# A nanobody against a RidA family protein

The starting nanobody sits against a helical face of its target, a RidA family protein from Nocardiaceae, and reaches over to a neighboring loop. Structure-based predictions supply every pose and binding effect described here; none is measured.

Target: MNIDRRITLPQVRAADRMCGTTPGLRVGPFVYVSGVVGTLDDGSLVAEDAGTQARQALANAIAVVNQLGGSAADVVRTRVYLASMDDVAAVASAHQAVFGDHLPSCGAFVQVAGLYRGARVEIECDAVVIA

Starting nanobody: QVKLEESGGGLVQAGGSLRLSCAASGSLSSFFYVGWFRQAPGKEREFVADIFIETNGTYYADSVKGRFTIYRDNYKNTVYLQMNSLKPEDTAVYYCNAVGLNGGQHYWGQGTQVTVSS

Numbering runs sequentially along each chain rather than following an antibody scheme. In CDR1, the binder's F32 rests on target L58, A59 and I62, while its Y33 hydrogen-bonds to target Q56. In CDR2, its D50 forms a salt bridge with target R55, and its F52 and Y59 cover nearby helical surface. Binder F37, H106 and W108 meet the loop at target L40.

Each step makes replacements in the binder and is compared with the baseline, the best design so far.

## The helical face and its edges

What follows from Y to L at position 33 together with G to M at position 104? The pair is expected to hurt. Binder Y33 had bonded to target Q56 and touched A59, while G104 in CDR3 only grazed target A63. Leucine cannot make that hydrogen bond, but the variant has no reliable pose, and neither replacement can be blamed alone.

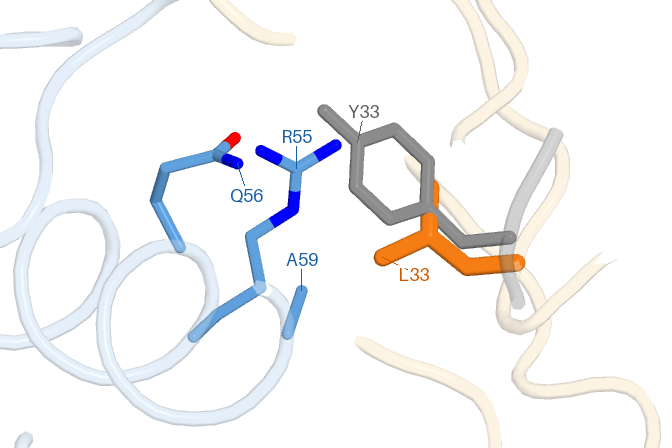
Y to L at position 33 near target R55, Q56 and A59, with the old side chain gray, the new one orange and target residues blue. These views use one predicted model apiece and draw its polar contacts as dashes; some don't hold up in repeat predictions, and the text doesn't count them.

How does Y to R at position 59 fare? It is expected to hurt, and the binder can no longer be placed with confidence. The tyrosine lay against target G51, T52, R55 and A94, so a positive charge here may be repelled by R55.

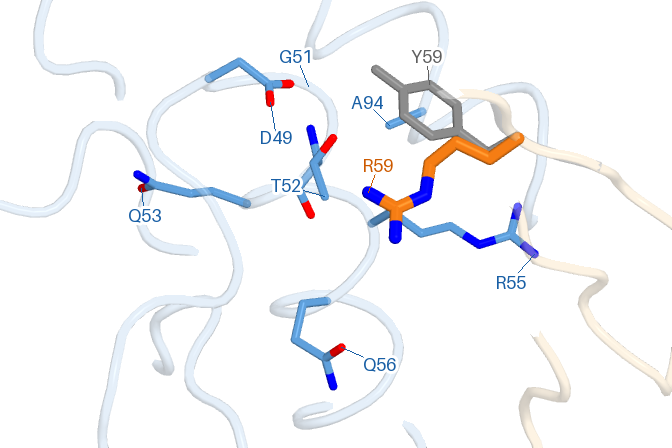
Y to R at position 59, overlaid on the earlier pose near target T52, R55 and A94.

What about F to Y at position 52? This step is expected to hurt and leaves the pose uncertain. The phenylalanine touched target A72 and V98, a nonpolar patch that may offer an added hydroxyl no partner.

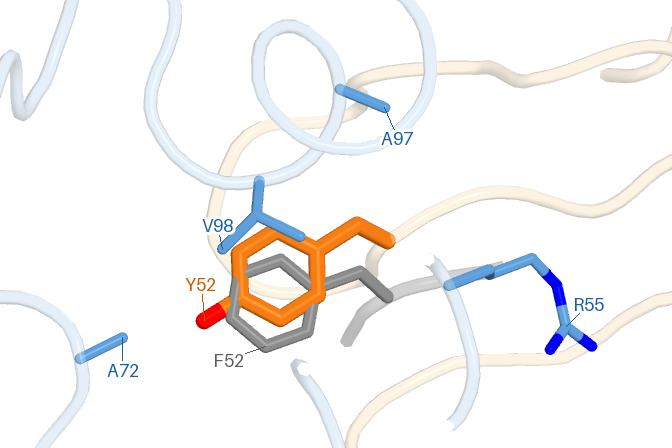
F to Y at position 52, near target A72 and V98.

Next, what do Y to F at position 59 and L to V at position 101 do together? They are expected to make little difference, so the baseline stays. Binder F59 keeps the tyrosine's contacts, suggesting the hydroxyl is dispensable, and position 101 in CDR3 still only brushes target N66. Elsewhere, a new backbone hydrogen bond to target Q67 comes with some lost packing.

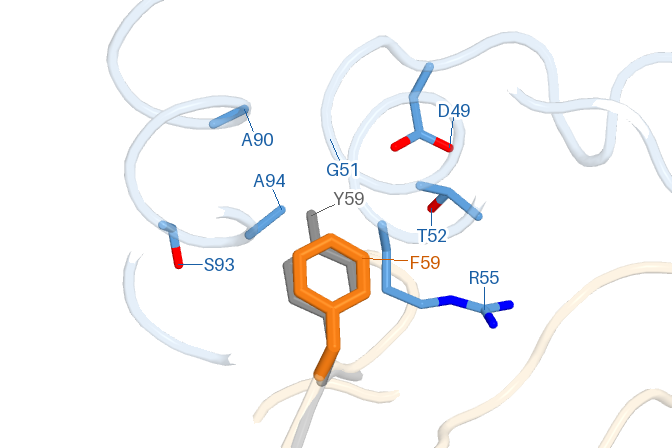
Y to F at position 59, near target G51, T52, R55 and A94.

What happens with D to Y at position 50? The replacement is expected to hurt. No dependable pose emerges, plausibly because a neutral ring cannot reproduce the aspartate's salt bridge with target R55.

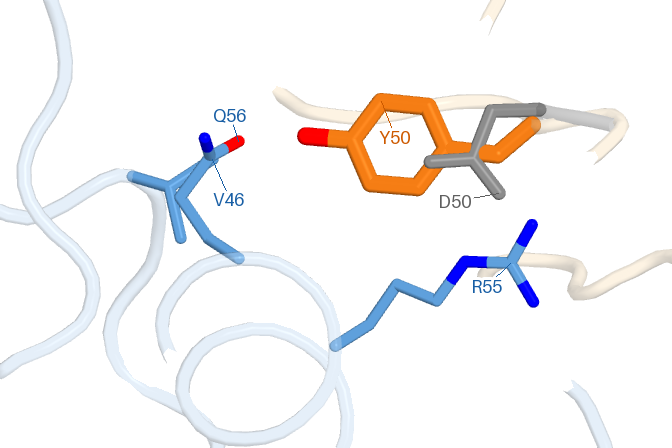
D to Y at position 50, overlaid on the earlier pose near target R55.

And D to Y at position 50 combined with H to Y at position 106? This too is expected to hurt, with the pose again unresolved. The histidine, in CDR3, lay against target L40 and D41. Since the replacement at 50 is unfavorable alone, little can be learned about position 106.

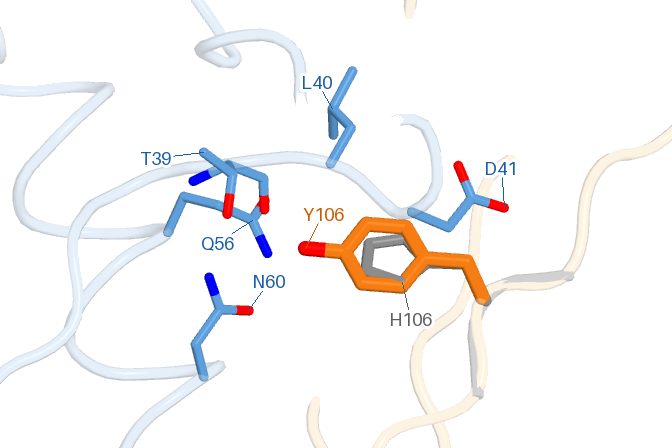
H to Y at position 106, overlaid on the earlier pose near target L40 and D41.

## CDR3 and its surroundings

What is the effect of G to T at position 104? It is expected to help greatly and becomes the baseline. Where glycine hardly reached target A63, threonine contacts L40 and D41 and hydrogen-bonds to D41. Its methyl and hydroxyl seem well matched to this partly greasy, partly acidic loop. Elsewhere, binder Y33 trades its bond to target Q56 for one to the R55 backbone, and binder E54 gains bonds to target S71 and the A72 backbone.

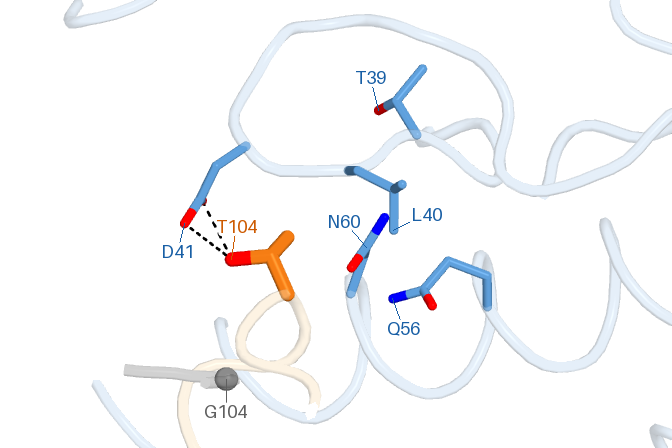
G to T at position 104 near target L40 and D41, with the old binder overlaid on the new pose.

Now take N to S at position 102 with T to E at position 104: what results? Together they are expected to hurt. Position 102 merely skims target A63 either way. Glutamate still touches the loop but loses the hydrogen bond and brings a negative charge beside target D41, making it the likelier, though unproven, cause. Binder N97 also loses a hydrogen bond to target R55.

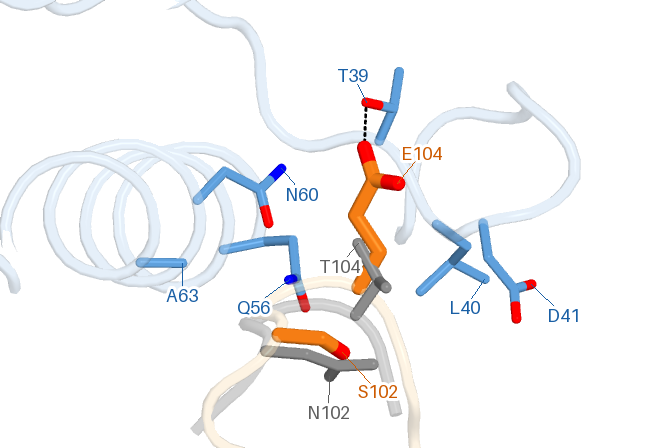
T to E at position 104 and N to S at position 102, near target L40, D41 and A63.

How do Y to M at position 59 and G to A at position 103 compare with the baseline? They are expected to help, and both carry forward. Methionine preserves the tyrosine's current contacts with target G51, S93 and A94. Alanine keeps glycine's backbone bond to target Q56 and adds contact with A59 and N60, while binder Y33 leaves target A59. The added methyl may fill a small gap, but the credit cannot be divided.

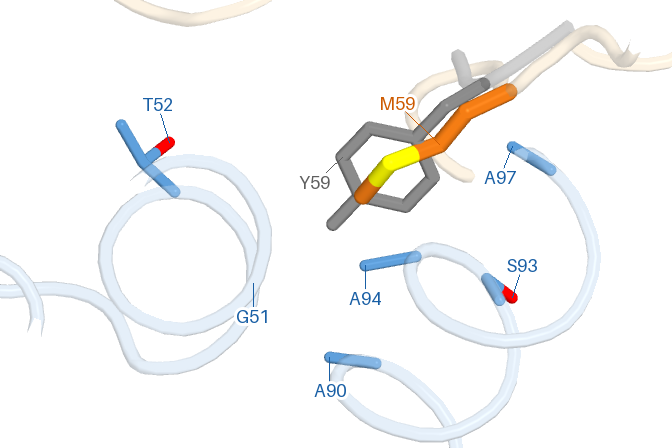
Y to M at position 59, near target G51, S93 and A94.

What comes of T to P at position 104? It is expected to hurt badly. The pose shifts, and proline lies against target A63 and Q67 instead of L40 and D41. It has no hydroxyl to offer D41, and its rigid ring may also redirect CDR3.

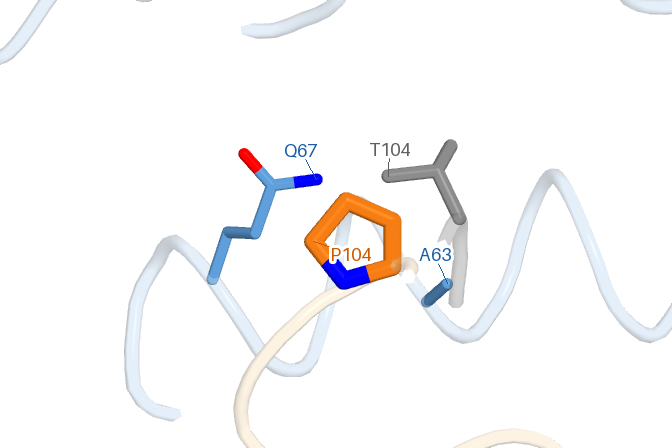
T to P at position 104 near target A63 and Q67, with the old binder overlaid on the new pose.

## Along the target helix that carries R55

Where does F to S at position 32 lead? This replacement is expected to hurt. In the baseline, the ring spans target A59, I62, A63 and N66, whereas serine scarcely reaches A59. The largely nonpolar strip appears to need a sizable hydrophobic cover.

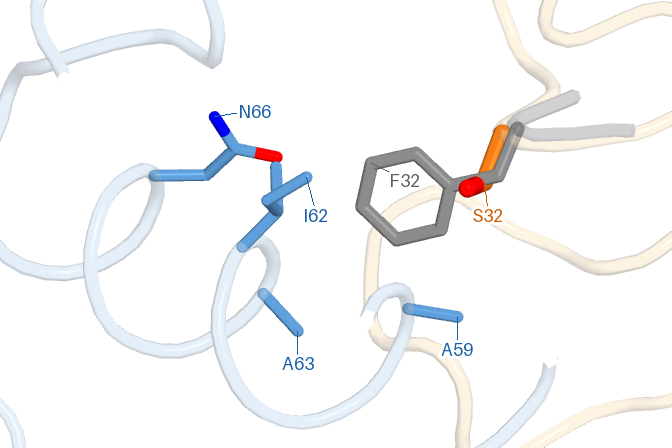
F to S at position 32, near target A59, I62, A63 and N66.

What about T to G at position 58 plus N to D at position 97? The combination is expected to hurt severely. Position 58 in CDR2 has only marginal contact with target A97, before and after. At the base of CDR3, position 97 exchanges its hydrogen bond with target R55 for a salt bridge, while binder F37 loses contact with R55. These contacts do not readily explain so large a loss. Glycine could loosen CDR2, or a second acid near binder D50 could be costly.

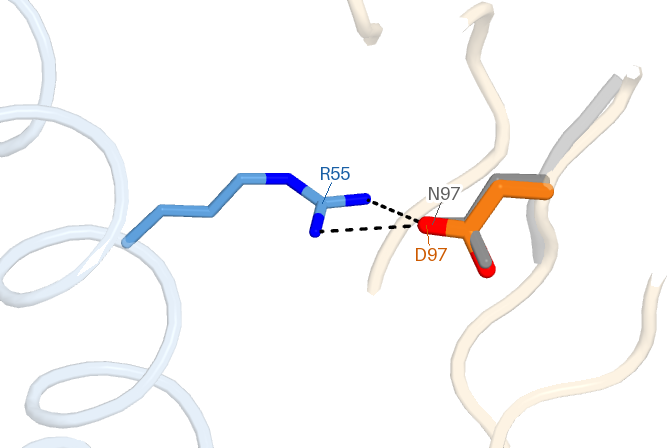
N to D at position 97, beside target R55.

How does A to R at position 103 turn out? It is expected to hurt. Arginine forms a salt bridge with target D41 but gives up the backbone bond to Q56 and the contacts with A59 and N60. Binder T104 also slips off target L40. The charge pair apparently does not repay the lost fit.

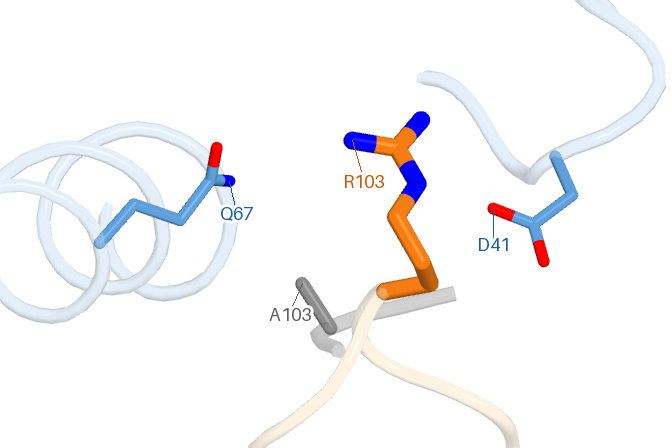
A to R at position 103 near target D41 and Q67, with the old binder overlaid on the new pose.

What does N to L at position 97 do? It is expected to hurt greatly, and no trustworthy pose remains. Leucine is close to asparagine in size but cannot accept the hydrogen bond from target R55, whose charged tip probably needs a polar neighbor.

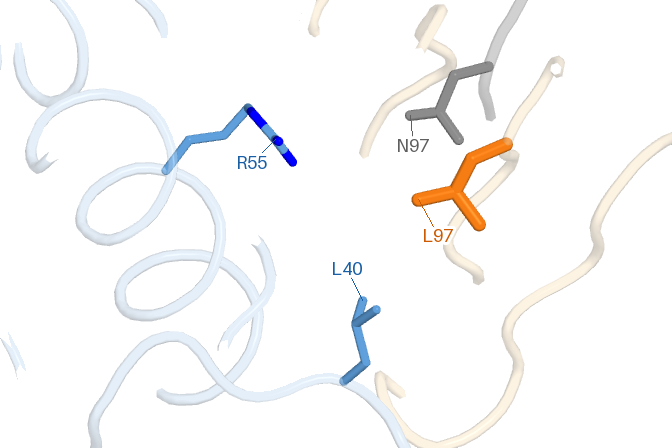
N to L at position 97, near target L40 and R55.

And D to V at position 50? Here the replacement is expected to hurt a great deal. Valine loses the salt bridge and hardly meets target R55, and binder Y33 loses its hold on that residue too. With both valine and tyrosine unfavorable, the negative charge looks important.

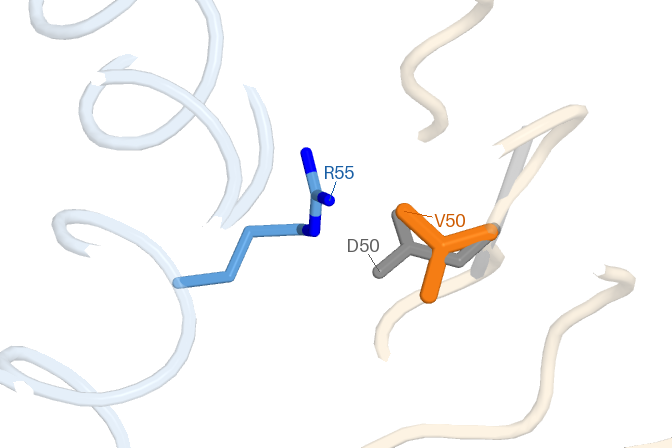
D to V at position 50, beside target R55.

## Either side of target R55 and Q56

What follows from Y to W at position 33? This step is expected to help and becomes the baseline. Tryptophan retains the hydrogen bond to the target R55 backbone and the contacts with R55 and V98, and extends to A94 and A97. Its broader ring seems to fill more of the space between the helices while still supplying a hydrogen-bond donor.

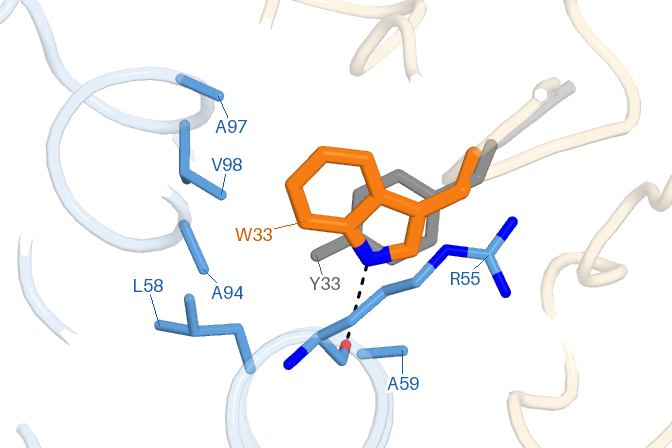
Y to W at position 33, near target R55, A94, A97 and V98.

What is the result of H to K at position 106? It is expected to hurt. In the baseline, histidine hydrogen-bonds to target Q56. Lysine instead leans on target L40, which binder T104 stops touching. Losing these interactions may outweigh a new bond from the binder's N97 backbone to target R55.

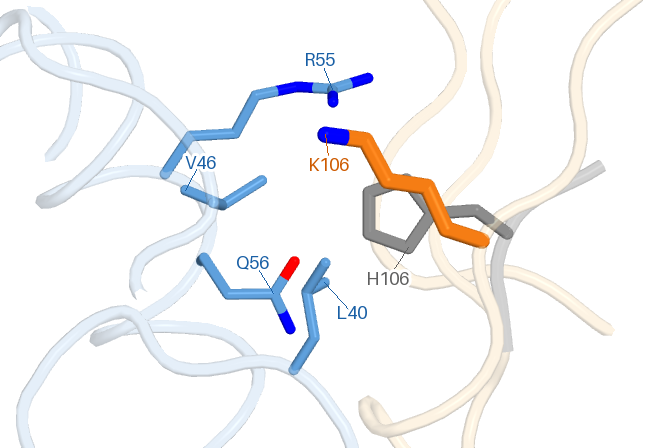
H to K at position 106, near target L40 and Q56.

## What this target wants

The best design overall carries Y to W at position 33, Y to M at position 59, G to A at position 103 and G to T at position 104. Its modelled interface is confident, and it is predicted to bind far better than the start.

Final nanobody: QVKLEESGGGLVQAGGSLRLSCAASGSLSSFFWVGWFRQAPGKEREFVADIFIETNGTMYADSVKGRFTIYRDNYKNTVYLQMNSLKPEDTAVYYCNAVGLNATQHYWGQGTQVTVSS

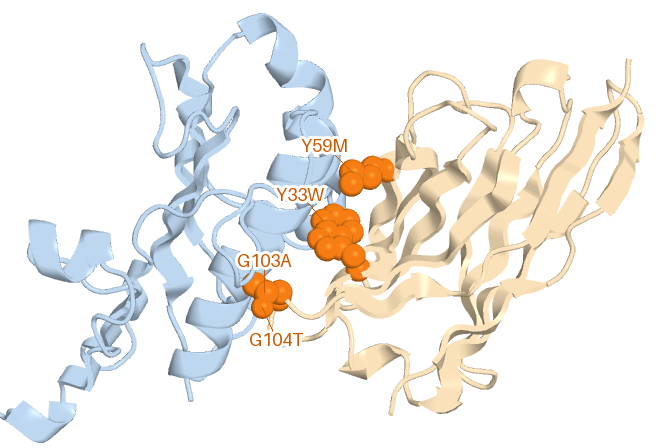
The final complex, with the target pale blue, the binder pale orange and side chains that differ from the start as orange spheres.

The predictions favor surrounding target R55 with an aspartate at binder position 50, an asparagine at 97 and a tryptophan at 33 that bonds to its backbone. On the helical face, they favor phenylalanines at binder positions 32 and 52 and an uncharged, hydrophobic side chain at 59. In CDR3, they favor a small residue at 103, a threonine at 104 for target L40 and D41, and a histidine at 106 for target Q56.

They disfavor hydrophobic replacements at binder positions 50 and 97, serine at 32, an added hydroxyl at 52, proline at 104, and long positive side chains at 59, 103 and 106. Both variants that gain a salt bridge fare worse, so a new charge pair is no reason by itself to expect tighter binding.